Interviewer: This site mixes oily side chains with charged ones, spread over helices, strands and a C-terminal tail. How does a binder cover the first kind without stranding the second away from water? The target is a DUF493 domain-containing protein from Bacteroidota, and the design is a 79-residue minibinder.

Target: MEQEEEKDFYDRLRKELAESTSWPSDYLFKFIVATDDNKIQTIHKIFDNSGAVIESRQSRKGKYTSISVTIHLADPDAVIEYYKQVSRIEGVISL

Starting binder: PFKRVYALVALYQFIKIAKEVLEPYGIDTSKLKFESVSKETLFNNYNLVKKIADKLGGDKAPIRQFLEISKEQKKIAFQ

In silico complex, binder last:
């Protein structure tokens, strides 16, 4: 059941990415997480050696961290793979 | 150029997390819809979760944190 919704989501995501622009292209990821140094470090490691530019901001009280990742990618599948890797981190919300 | 991509991501993430937050309370989440990506669907799903949270009462910190993040997510997705 969840696998079917997840597969449908990624199939639709791939199509929307392909229709949005020509590839290769720059892409902006935004992630939100309850502030946790380990989770933030894991996100940085996922994008290691990718040429990504990563910026972090904390919310007013430091409860949440917003992470913006700008990266140049070859095709929609590359974008999807990063979404899949980050989705394995508990409590990280992809925007 | 990526407005539709961000809207799709926002809808999926909201539904996925809402199920995770609400299921420990024994709440049926099957009414949360993924069928169409629209501001209306996101708004209806958000209002359903908020209505349930208001009825639960007591300490609502985890649900309120989720609702706060969801508002920010919708702003970004539908700008």

Designer: The binder lays helix 1 along target F9, L13, E16 and L17, and helix 3 against target I32, Y64, I93 and L95. Every structure and change in binding here is predicted, not measured. Each mutant is compared with the template, meaning the best design so far.

Interviewer: Does the mutant with Q13M and Q65L lose affinity?

Designer: No, predicted affinity is preserved. In helix 1, methionine gives up glutamine's hydrogen bond to the target S94 backbone but rests against I93 and S94. In helix 3, leucine meets target Y64 as glutamine does. The template stays.

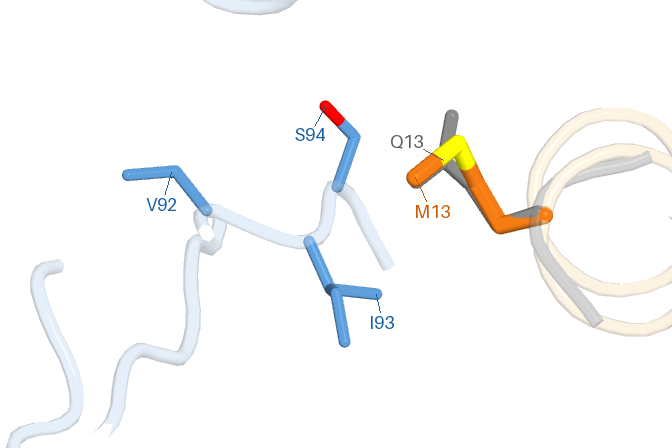
Q13M near target V92, I93 and S94, with the old side chain gray, the new one orange and target residues blue. Here and below, any dashes link polar atoms that lie close in one sampled model; some don't hold up in repeat predictions, and the text doesn't count them.

Interviewer: If the template acquires K16R, which way does binding move?

Designer: Probably nowhere; the prediction is flat. Lysine in helix 1 only grazes target S87, and arginine grazes S87 and V92. Elsewhere, binder E68 gains a hydrogen bond to target Y64 while binder Q13 loses its own to target S94.

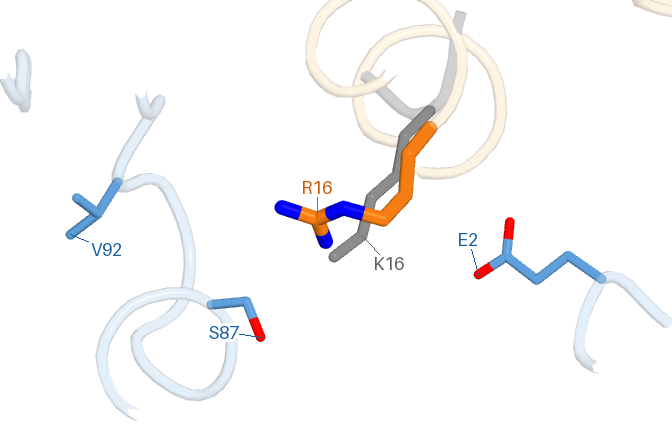
K16R near target E2, S87 and V92.

Interviewer: Is it true that P1G with E35D leaves binding unaffected?

Designer: No, predicted binding rises, and this becomes the template. Both are loop positions. Residue 1 goes from a backbone hydrogen bond with target S20 to a light touch, and residue 35 still just brushes target R12. Binder I76 gains contact with target L95, but the contacts offer no clear explanation, and neither mutation can be credited alone.

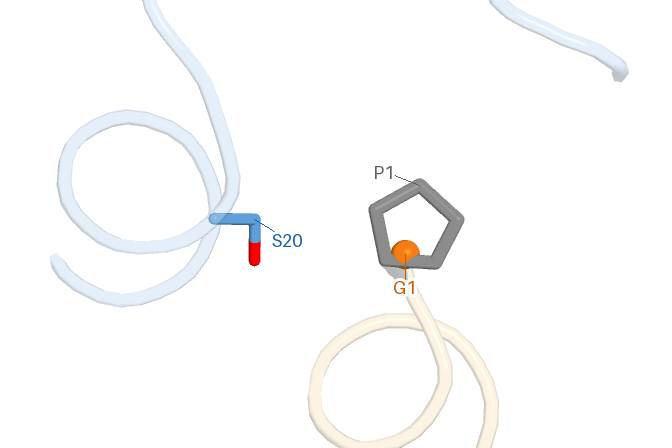
P1G beside target S20.

Interviewer: Is R4K with K74L harmful or helpful to the complex?

Designer: Neither; it is modelled as roughly neutral and is not kept. Lysine in helix 1 stays against target E16 but loses arginine's salt bridge. Position 74, in helix 3, has no stable target contact either way.

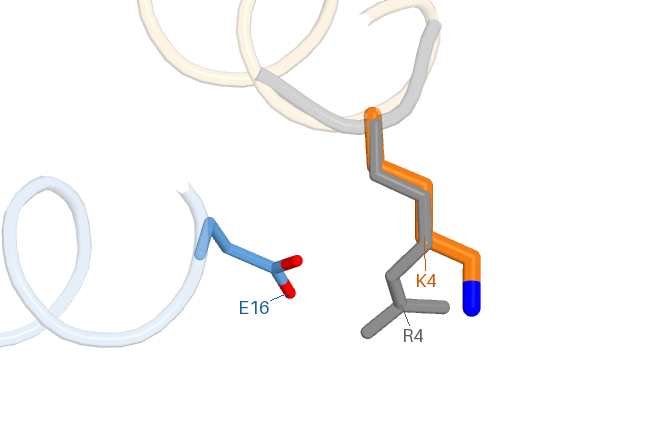
R4K beside target E16, in the mutant that also carries K74L.

Interviewer: Should R4K alone count as a gain-of-binding mutation?

Designer: No, it is predicted to be neutral. The salt bridge goes again, and lysine now scarcely reaches target E16. That ion pair seems to add little, perhaps because water competes well for both charges. The template keeps R4.

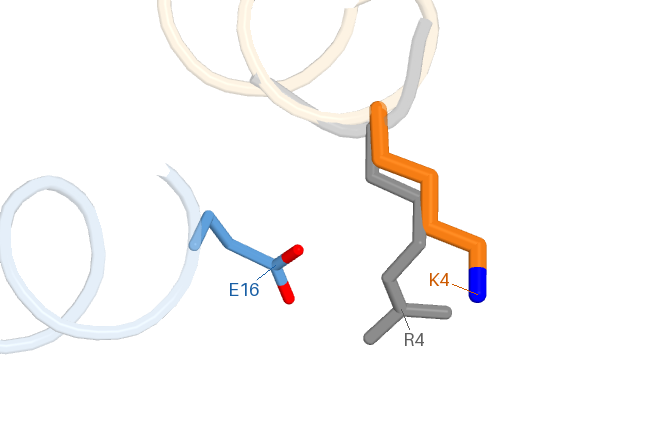
R4K alone, beside target E16.

Interviewer: Does N45Y leave binding intact?

Designer: Yes, and predicted binding improves greatly, making this the template. Neither residue at this helix 2 position steadily touches the target. Elsewhere, binder V9 shifts from target F9 to L95, and binder Q13 shifts its packing from target S94 to I93. Target E5 gains a hydrogen bond from the binder's F34 backbone and loses its salt bridge with binder K19. Tyrosine may act through the binder's own fold, though these exchanges don't account for so large a gain.

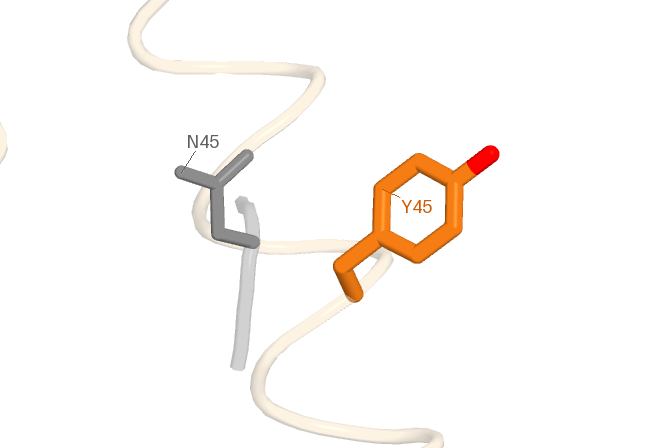
N45Y, with no target residue close enough to draw.

Interviewer: Does the mutant with L8R and I63T lose affinity?

Designer: Yes, the predicted loss is large. Leucine in helix 1 lies against target R12, L13 and E16. Arginine forms a salt bridge with E16 but brings its positive charge close to R12, so repulsion and lost nonpolar packing are plausible causes. Position 63, in helix 3, skims target I93 before and after, yet may share the blame.

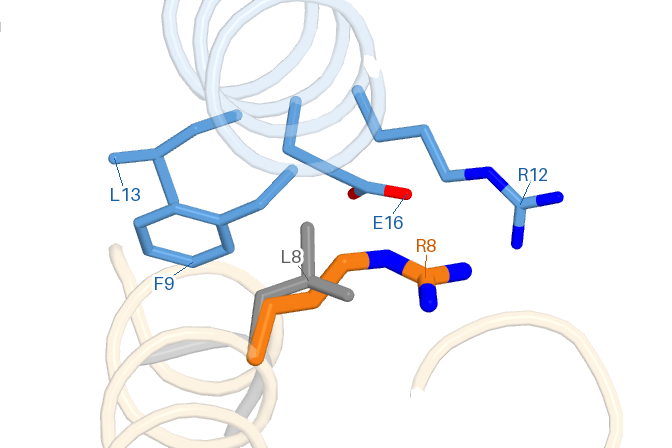
L8R among target F9, R12, L13 and E16.

Interviewer: Suppose the template acquires F34E and P62Y. Where does binding go?

Designer: Downward, by the prediction. The binder's loop residue F34 covers target E5, D8, F9 and R12, with backbone hydrogen bonds to E5 and R12. Glutamate gains a salt bridge to R12 but loses those bonds and covers only F9 and R12. In helix 3, proline sits against target V33, A34 and Y64, whereas tyrosine meets A34, G91 and I93. Either mutation could be responsible.

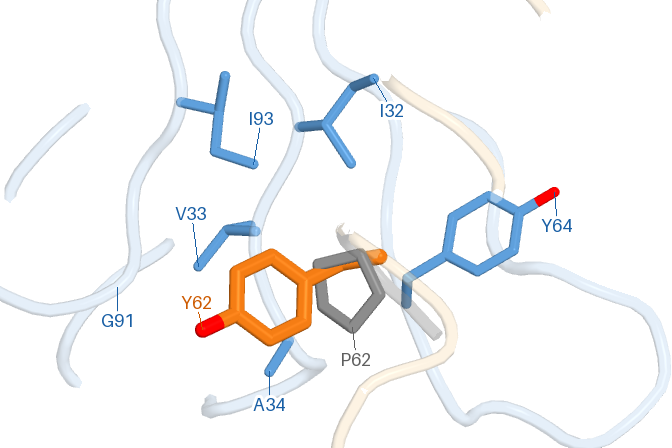
P62Y near target V33, A34, Y64, G91 and I93.

Interviewer: Is it true that P62D makes no difference to binding?

Designer: No, predicted binding drops sharply. Proline's fit against target V33, A34 and Y64 disappears, and aspartate finds no lasting contact. A carboxylate is costly to strip of water, so it probably suits this largely nonpolar patch poorly. Losing proline's rigidity may also matter.

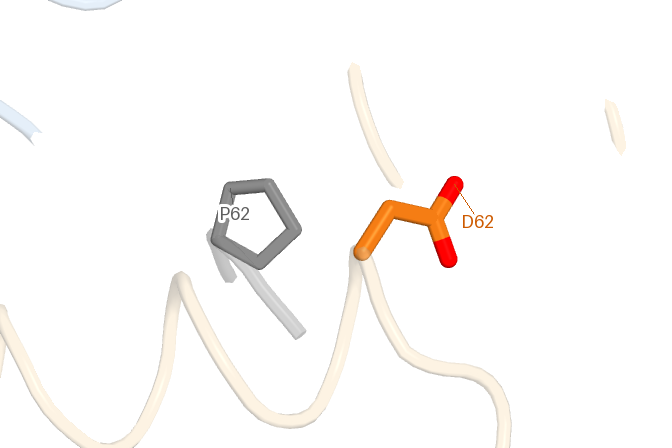
P62D, with the old binder laid onto the new pose and no target residue close enough to draw.

Interviewer: Is G1S with V9F helpful or harmful?

Designer: Harmful, in the model. Serine makes a backbone hydrogen bond to target S20, which glycine only brushes. In helix 1, phenylalanine keeps valine's contacts with target L13, Y83 and S94 but trades L95 for the target's F9. Binder Q13 also loses its hold on target I93 and S94. The ring may be too bulky, though the pair doesn't isolate it.

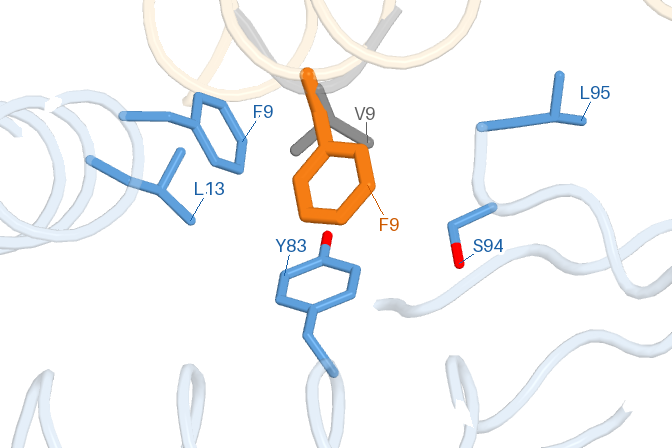
V9F among target F9, L13, Y83, S94 and L95.

Interviewer: Should Y12F be considered a gain-of-binding mutation?

Designer: No, computed binding is about the same. Either ring on helix 1 lies against target E6 and F9, suggesting that the hydroxyl is dispensable. The template keeps tyrosine.

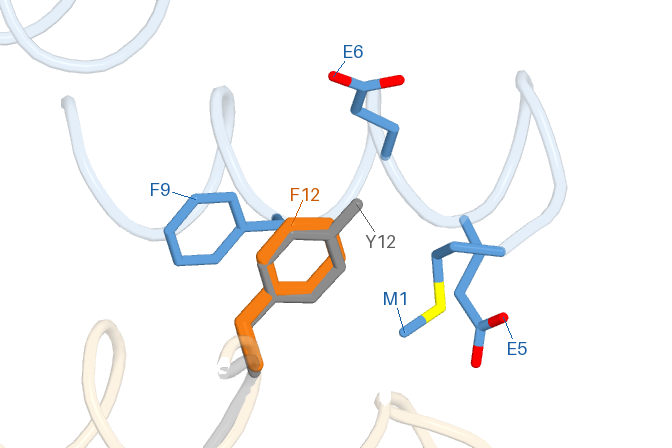
Y12F near target M1, E5, E6 and F9.

Interviewer: Does V9I leave binding intact?

Designer: Yes, essentially untouched in the prediction. Isoleucine retains valine's contacts with target L13, Y83, S94 and L95 and adds target F9. There seems to be room for a slightly larger branched side chain but no reward, so valine stays.

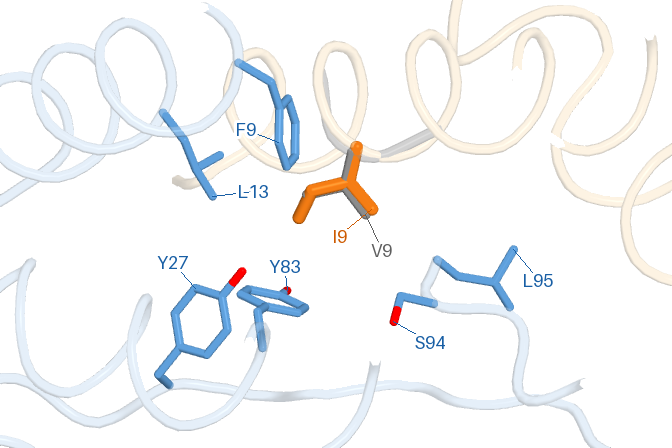
V9I among target F9, L13, Y83, S94 and L95.

Interviewer: Does the mutant with F66I and I69T lose affinity?

Designer: Yes, predicted affinity falls steeply. In helix 3, F66 covers target I93 and L95, and I69 also leans on L95. Isoleucine at 66 keeps only I93, while threonine hardly reaches target I32 and L95. Binder A61 and P62 lose contacts too. Shrinking both side chains probably loosens this helix's grip, though their shares can't be separated.

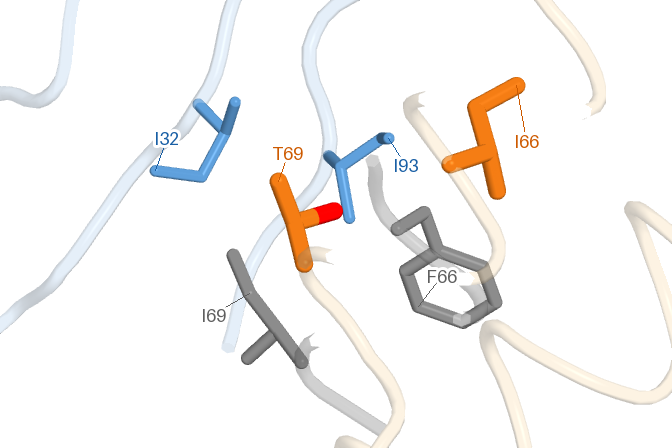
F66I and I69T near target I32 and I93, with the old binder laid onto the new pose.

Interviewer: If the template takes on Q13S, which way does binding move?

Designer: It is expected to stay flat, so glutamine remains. Serine keeps the hydrogen bond to the target S94 backbone and gives up contact with I93. The earlier methionine mutant makes the opposite trade, which suggests a tolerant position.

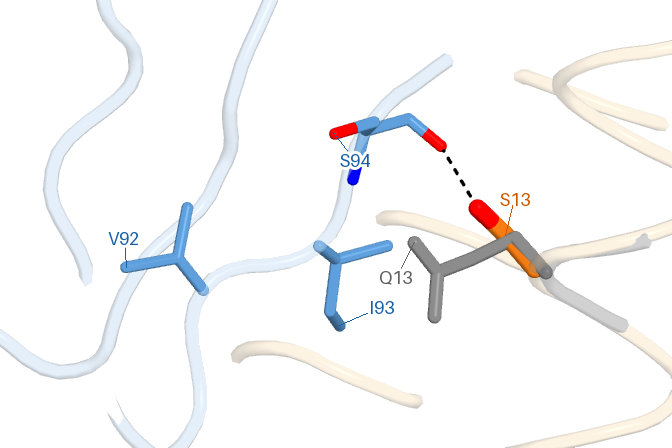
Q13S near target V92, I93 and S94.

Interviewer: Is it true that K74L alone leaves binding unaffected?

Designer: No, predicted binding rises, and this becomes the template. Neither lysine nor leucine holds a target contact, so the interface doesn't explain it. The same mutation shows no benefit alongside R4K, before N45Y, so its effect may depend on the surrounding sequence.

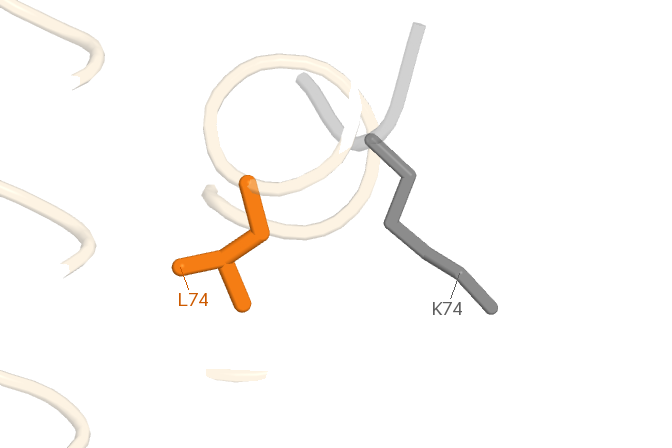
K74L, with no target residue close enough to draw.

Interviewer: Is F2W with P62V harmful or helpful?

Designer: Very harmful, the prediction says. In the binder's opening loop, tryptophan touches the same target residues as phenylalanine: L17, S20, T21, W23 and Y27. Valine at 62 keeps target V33 and A34 and adds I32 and I93, but loses Y64. Every replacement of P62 loses Y64, which casts suspicion on valine, although tryptophan's bulk could contribute.

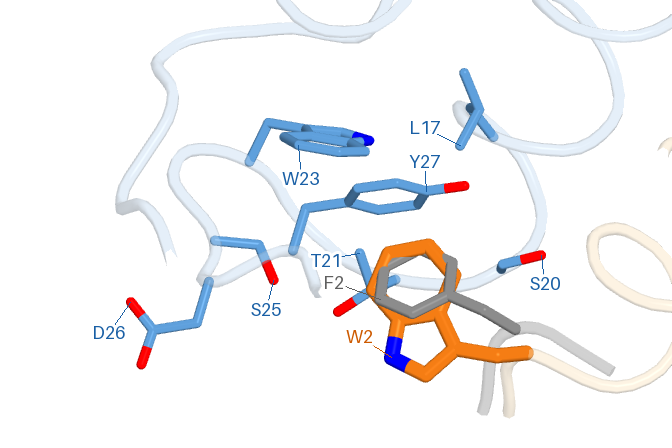
F2W among target L17, S20, T21, W23 and Y27.

Interviewer: Should Q65M count as a gain-of-binding mutation?

Designer: No, modelled binding is about level, and the template stands. Methionine in helix 3 rests on target I32 and Y64 as glutamine does, without the hydrogen bond to Y64. That bond appears optional.

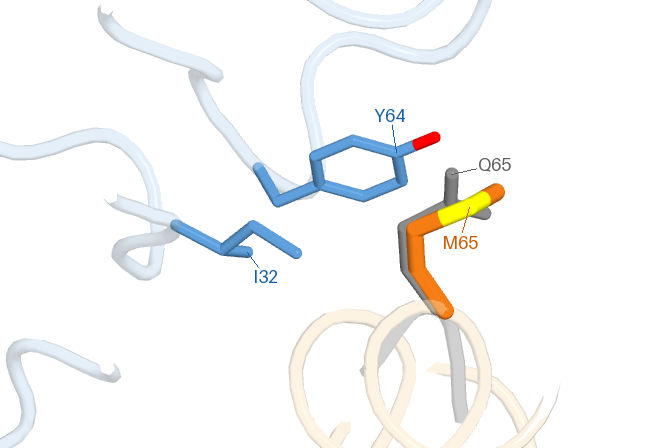
Q65M beside target I32 and Y64.

Interviewer: Which design comes out best overall?

Designer: The one carrying P1G, E35D, N45Y and K74L. It is predicted to bind far better than the start, with a confidently modelled interface.

Final binder: GFKRVYALVALYQFIKIAKEVLEPYGIDTSKLKFDSVSKETLFNYYNLVKKIADKLGGDKAPIRQFLEISKEQLKIAFQ

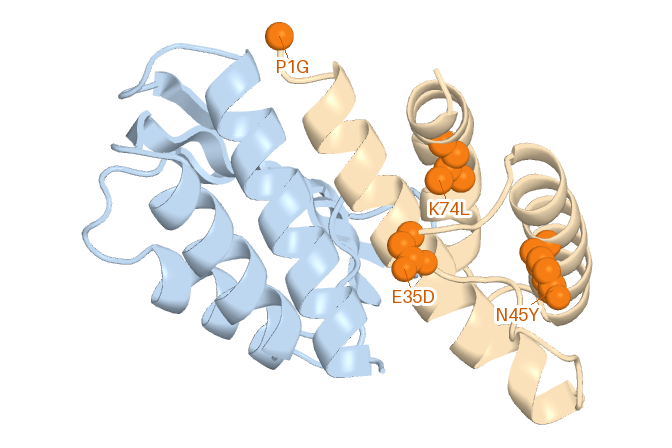
The final complex, with the target pale blue, the binder pale orange and side chains that differ from the start as orange spheres.

Interviewer: What does this target want from a binder?

Designer: The predictions favor closely fitted nonpolar side chains. Binder F2 lies by target W23 and Y27, aliphatic V5, L8 and V9 gather around target L13, and aromatic rings at 12 and 34 cover target F9. Binder Y6 adds a hydrogen bond to the target L28 backbone. On helix 3, they favor proline at 62 against target V33, A34 and Y64, and large hydrophobic residues at 66 and 69 over the target's tail.

Binder positions 4, 13, 16 and 65 tolerate the substitutions seen here, and 9 accepts valine or isoleucine. Away from the interface, tyrosine at 45 and leucine at 74 improve predicted binding for unclear reasons.

The predictions argue most directly against aspartate at 62. From paired mutations, they also caution against other replacements there, arginine at 8, bulkier rings at 2 or 9, glutamate at 34, and smaller residues at 66 and 69. Neither mutant that trades nonpolar packing at 8 or 34 for a salt bridge comes out ahead.